Target, the transcription/translation regulatory protein RfaH from Zooshikellaceae: MWYLLKTKPREEGRAVTHLENQNFTVYCPWIDKLDKTGKIKKEPLFPGYVFLNNERVEGINYTKVRSTRGVANFVRFGINHAQASDDLIERIKRQEALLCAEPKAKFKINQLVEFKEGPFKYLQGIYLNKSGDERCIILLNFLSRSQKVLVPEEEIQAV

Starting binder, a 63-residue minibinder: SDEDLESMSLQDLRVLYEKYVARLADKMGVSPDTIRAMGVDVNDKESVIGHIRFLMDFYEALN

The binder's fourth helix lies against a hydrophobic patch formed by target L4, L45, F46, Y49 and F77. Its second helix and nearby loops meet the target helix bearing L88, R91 and I92, and its backbone forms hydrogen bonds with target N80 and Q83. All structures, and all verdicts on whether a swap helps, harms or preserves binding, come from computation rather than measurement. Swap positions always refer to the binder, and the starting design is the first lead.

## Mutant 1

The swaps are R to E at position 23 and S to A at position 47. R23 grazes target V159, while S47 rests on target F77 and hydrogen-bonds to its backbone. The modelled interaction gets weaker. A47 keeps the packing but has no hydroxyl for the bond, and binder G39 loses its bond to target N80. These losses may explain the decline, though E23, with no steady contact, could also contribute.

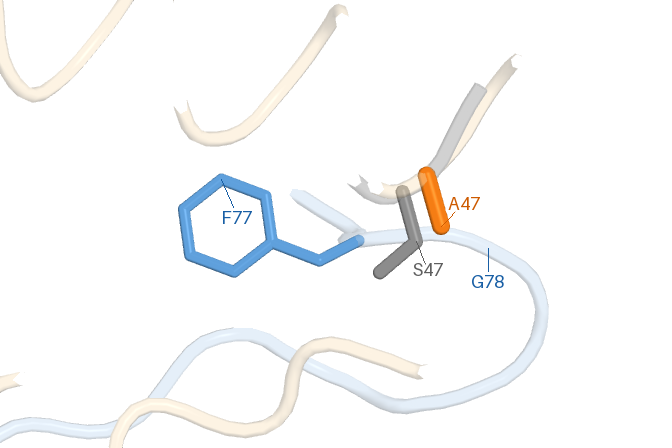
S to A at position 47 near target F77 and G78, with the old side chain gray, the new one orange and target residues blue. Only one of the repeated predictions is pictured each time, with dashes for its possible hydrogen bonds; the text counts only contacts that most of the models share.

## Mutant 2

This mutant combines S to D at position 47, F to I at position 58 and A to E at position 61. S47 bonds to target F77, F58 packs against target F46 and I92, and A61 touches target L45, F46 and K104. It is expected to be a much weaker binder, and no reliable pose emerges. Adding two charges beside hydrophobic surface while removing a ring is a plausible cause.

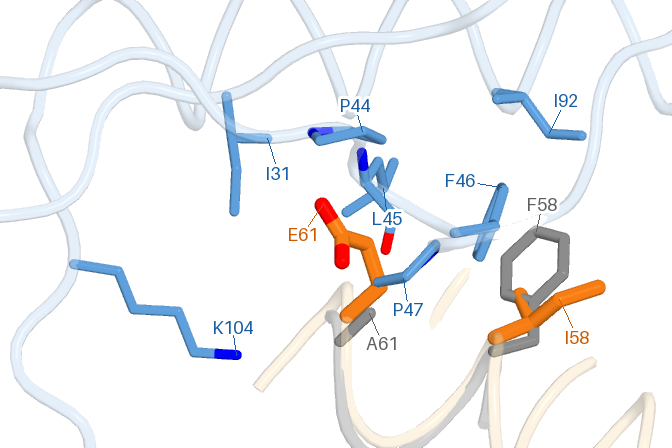
F to I at position 58 and A to E at position 61, overlaid on the lead's pose near target L45, F46, I92 and K104.

## Mutant 3

Here the swaps are M to L at position 28 and A to G at position 37. M28 lies against target R91, I92 and Q95, and A37 brushes target Q83. The modelled interaction gets stronger, making this the current lead. L28 packs against target I92 alone, and G37 still brushes Q83. Binder I35 gains target L88 and binder D57 bonds to target Y49, while some other contacts lapse. The helices may seat better, though neither swap can be credited separately.

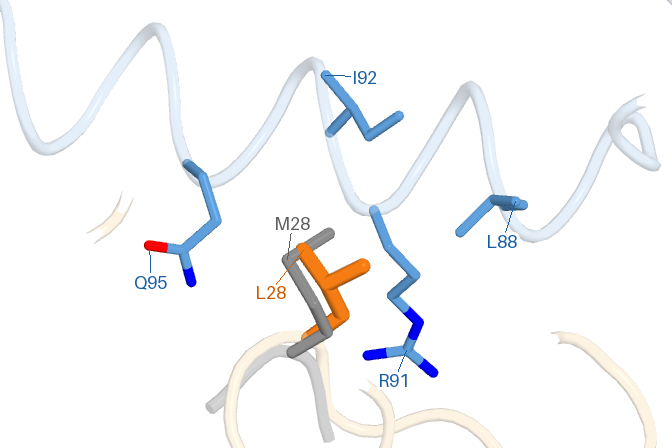
M to L at position 28 beside target L88, R91, I92 and Q95.

## Mutant 4

The single swap is H to F at position 51, where the histidine packs against target F77. The mutant is expected to be a stronger binder and becomes the current lead. The new ring keeps the same partner, and its less polar face probably suits F77 better. Elsewhere, binder E60 gains a salt bridge to target K116, and binder I35 leaves target L88.

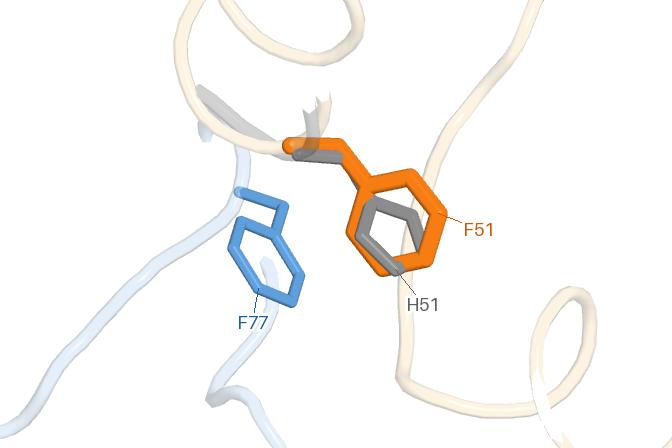
H to F at position 51 beside target F77.

## Mutant 5

F to Y at position 58 alters a ring nestled among target F46, Y49 and F51. The modelled interaction gets much weaker. Y58 packs against target L45 and F46 instead, and binder A61 and L62 lose their hold on F46. The aromatic pocket probably has no room or partner for the added hydroxyl.

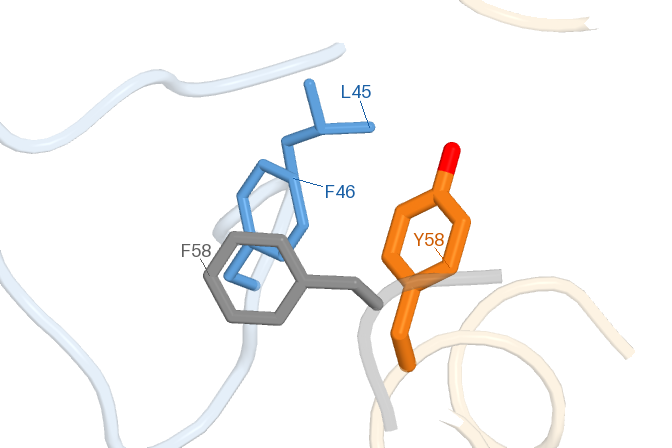
F to Y at position 58 beside target L45 and F46.

## Mutant 6

This mutant pairs K to R at position 27 with Y to K at position 59. K27 sits near the like charge of target K104, and Y59 hydrogen-bonds to the backbone of target V159. A much weaker binder is expected. R27 and K59 only graze target Q95 and A158, respectively, and binder F58 loses target Y49. Losing the tyrosine's bond may matter, but the swaps are not separated.

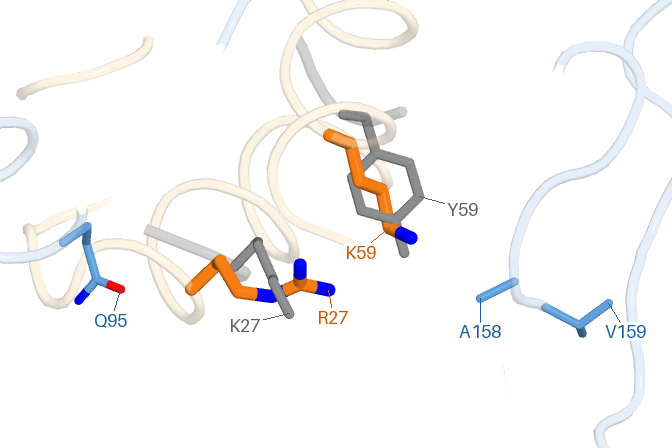
Y to K at position 59 and K to R at position 27, with target Q95, A158 and V159.

## Mutant 7

The swaps are F to V at position 54, L to T at position 55 and D to F at position 57. F54 packs against target L4 and F77, L55 has no steady contact, and D57 bonds to target Y49. The modelled interaction gets stronger, and this mutant becomes the current lead. F57 covers target F46, P47 and Y49, V54 retains F77, and T55 stays off the interface. Binder F58 picks up target L4, and binder I35 regains L88. Wider hydrophobic coverage plausibly outweighs the loss of the D57 bond and the E60 salt bridge, although no swap is isolated.

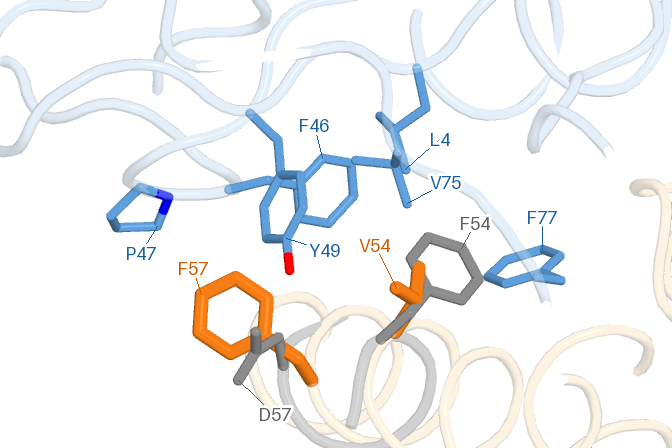
F to V at position 54 and D to F at position 57, with target L4, F46, P47, Y49 and F77.

## Mutant 8

This mutant carries D to N at position 4, R to K at position 23 and F to L at position 58. In the current lead, D4 and R23 have no steady partners, while F58 contacts target L4, F46, Y49 and F51. It is expected to be a far weaker binder. The pose changes, putting L58 against target F77, with N4 and K23 still unengaged. The lost ring is the likeliest cause.

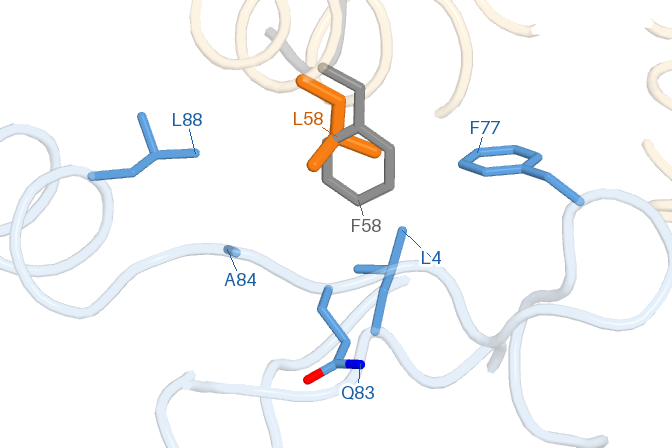
F to L at position 58, with target L4, F77, Q83 and L88.

## Mutant 9

F to L at position 58 now appears alone, replacing the ring held by target L4, F46, Y49 and F51. The modelled interaction gets far weaker. The pose shifts, L58 merely skims target L4, Q83 and L88, and binder L62 loses target L45. This swap alone is enough to do the damage, probably because leucine cannot fill the pocket as a flat ring does.

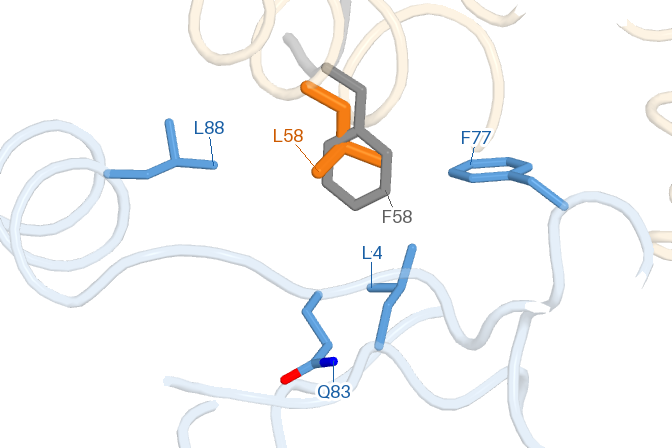
F to L at position 58 near target L4, F77, Q83 and L88.

## Mutant 10

The swaps are E to Y at position 3 and M to F at position 38. E3 has no steady contact, whereas M38 packs against target Q83 and L88 and shares a backbone hydrogen bond with Q83. The mutant is expected to be a much weaker binder, with no dependable pose. A rigid ring may not fit where flexible methionine does, though Y3 cannot be excluded.

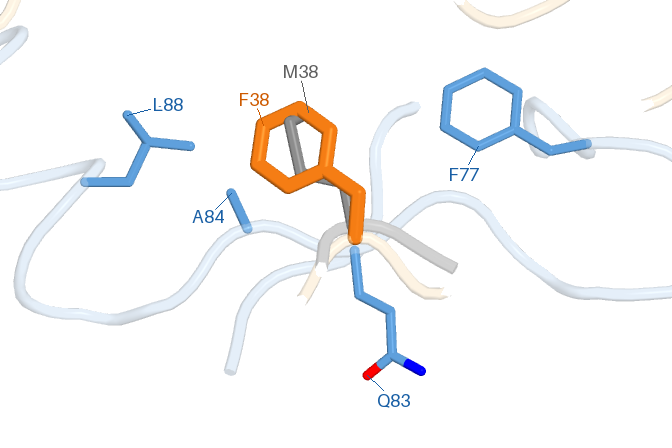
M to F at position 38, overlaid on the lead's pose near target F77, Q83 and L88.

## Mutant 11

This mutant combines L to E at position 28, D to P at position 41 and E to D at position 60. L28 packs against target R91 and I92, D41 brushes target N80, and E60 has no steady partner. The modelled interaction gets much weaker. In a different pose, E28 meets target F77, P41 grazes target K6 and P9, and D60 remains unengaged. A charge probably suits I92 poorly, and proline may distort the binder's loop.

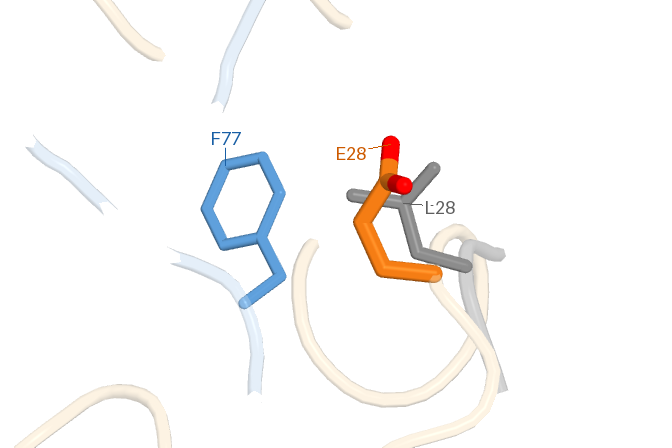
L to E at position 28, with target F77.

## Mutant 12

Here the swaps are D to E at position 4 and G to L at position 39. D4 lacks a steady contact, and the backbone of G39 bonds to target N80. A far weaker binder is expected. The binder docks differently, with L39 skimming target Y49 and E4 still free. The loop may need glycine's small size or backbone freedom to reach N80.

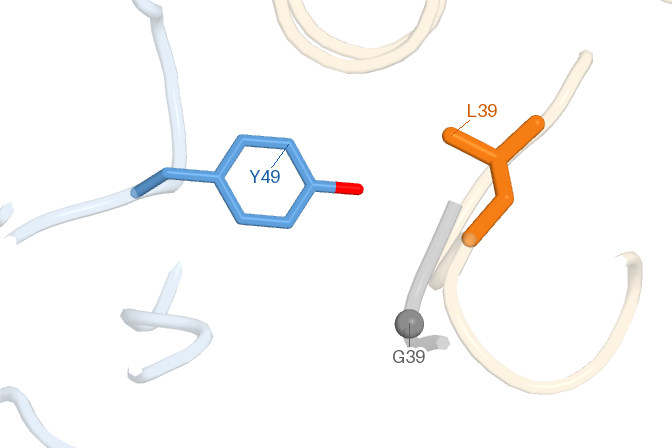
G to L at position 39, with target Y49.

## Mutant 13

The swaps are S to A at position 1, D to L at position 4 and I to V at position 35. Only I35 has a steady partner, target L88. The modelled interaction gets much weaker, and no pose can be trusted. Valine may fall short of L88, but the contacts do not explain so large a drop.

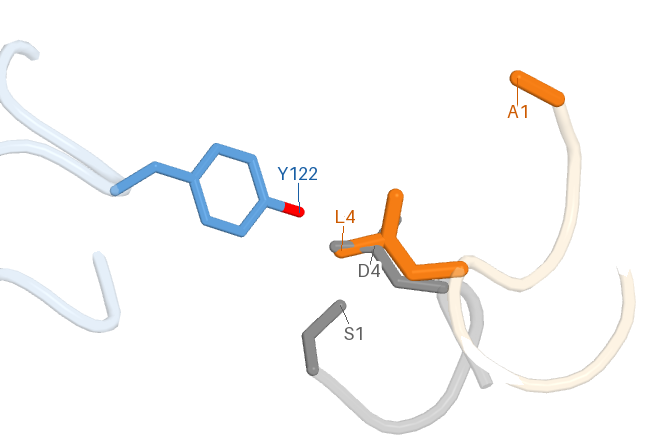
D to L at position 4 and S to A at position 1, overlaid on the lead's pose with target Y122.

## Mutant 14

R to K at position 23 changes a residue with no steady target contact. The modelled interaction is essentially unchanged, and the current lead stays. K23 is likewise unengaged and keeps the positive charge, which probably explains the tolerance.

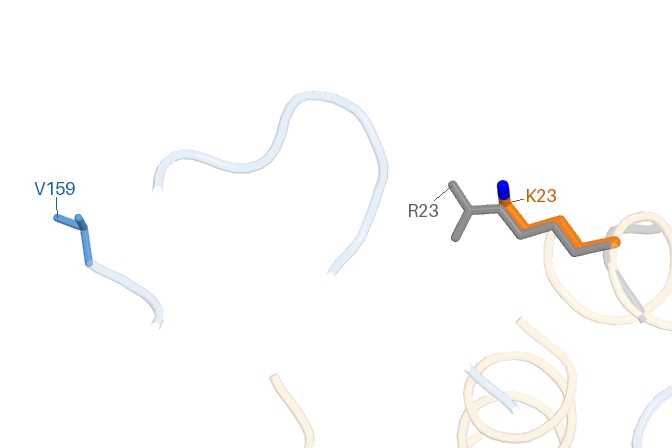
R to K at position 23, with target V159.

## Mutant 15

This mutant pairs S to D at position 1 with K to Y at position 27. S1 has no steady partner, and K27 lightly touches target Q95. It is expected to be a weaker binder. Y27 packs against Q95 and D1 remains free, so the contacts offer no clear reason for the decline.

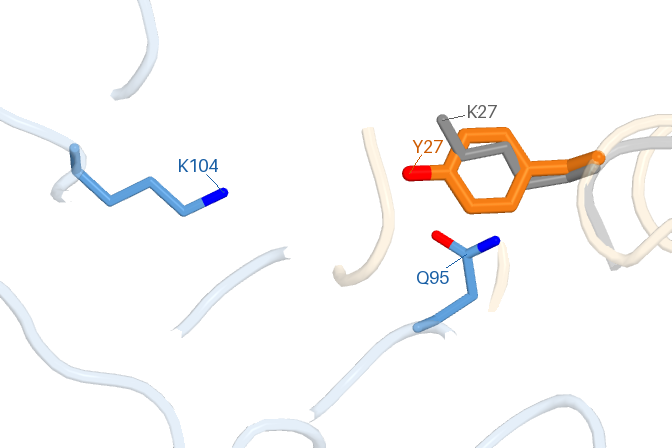
K to Y at position 27 near target Q95 and K104.

## Mutant 16

The swaps are E to D at position 3, L to E at position 28 and V to A at position 40. E3 is unengaged, L28 rests on target R91 and I92, and V40 brushes target F77. The modelled interaction gets far weaker. The pose changes, with E28 against target F77, A40 grazing target K6 and Y49, and D3 still free. The resemblance to mutant 11 points to their shared glutamate, though it is never tested alone.

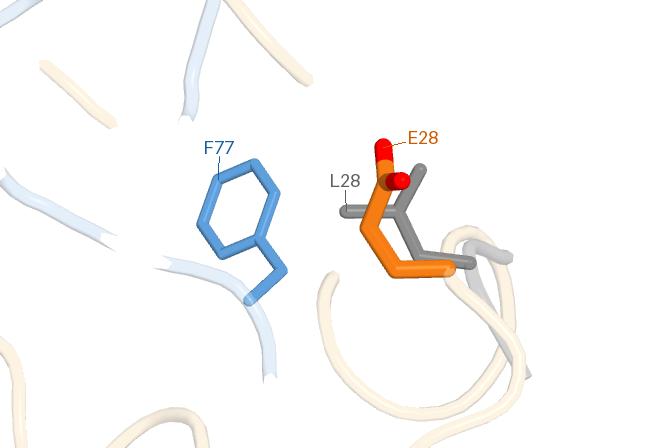
L to E at position 28 beside target F77.

## Mutant 17

F to M at position 51 replaces a ring that packs against target F77. The mutant is expected to be a much weaker binder. The pose shifts, leaving M51 in slight contact with target Y49. Since both histidine and phenylalanine stay on F77, ring shape appears to matter as well as hydrophobicity.

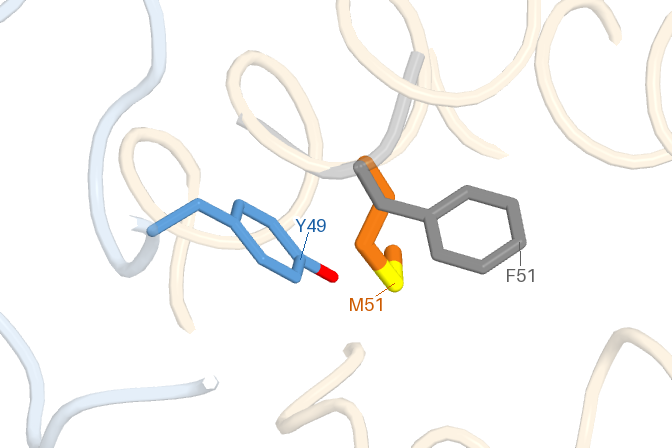
F to M at position 51, with target Y49.

## Mutant 18

N to F at position 63 changes the C-terminal residue, whose backbone bonds to target K104. The modelled interaction stays about the same, and the current lead is retained. F63 keeps the bond, which probably depends little on the side chain.

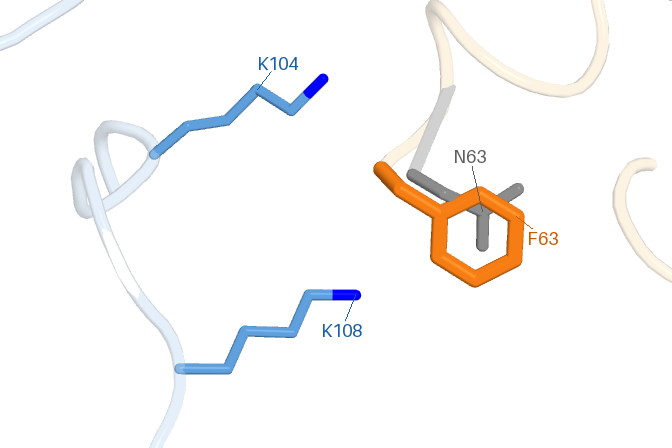
N to F at position 63 near target K104 and K108.

## What the predictions favor

The best design is mutant 7, which carries forward the swaps of mutants 3 and 4. It has a confidently modelled interface and is expected to be a much stronger binder than the start.

Final sequence: SDEDLESMSLQDLRVLYEKYVARLADKLGVSPDTIRGMGVDVNDKESVIGFIRVTMFFYEALN

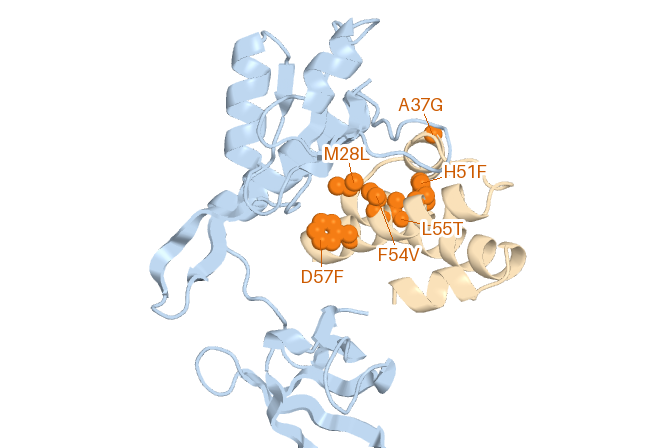
The final complex, with the target pale blue, the binder pale orange and side chains that differ from the start as orange spheres.

The predictions favor an aromatic face on the binder's fourth helix. Phenylalanine at position 58 fills the pocket of target L4, F46, Y49 and F51, and phenylalanine at position 51 meets target F77. A third at position 57, introduced alongside valine at 54, covers target F46, P47 and Y49. Binder A61 and L62 extend this nonpolar face.

Around that core, the favored design places L28 against target R91 and I92, and I35 and M38 against target L88. Hydrogen bonds join binder M38, G39 and S47 to target Q83, N80 and F77, respectively, and the binder's C-terminal backbone to target K104.

The clearest swaps to avoid are tyrosine or leucine at position 58 and methionine at 51. Evidence from combined swaps also argues against acidic residues at 28, 47 or 61, a ring at 38, a bulky side chain at 39 and the loss of the hydroxyl at 47. Lysine at 23 and phenylalanine at 63 are tolerated, with no predicted gain.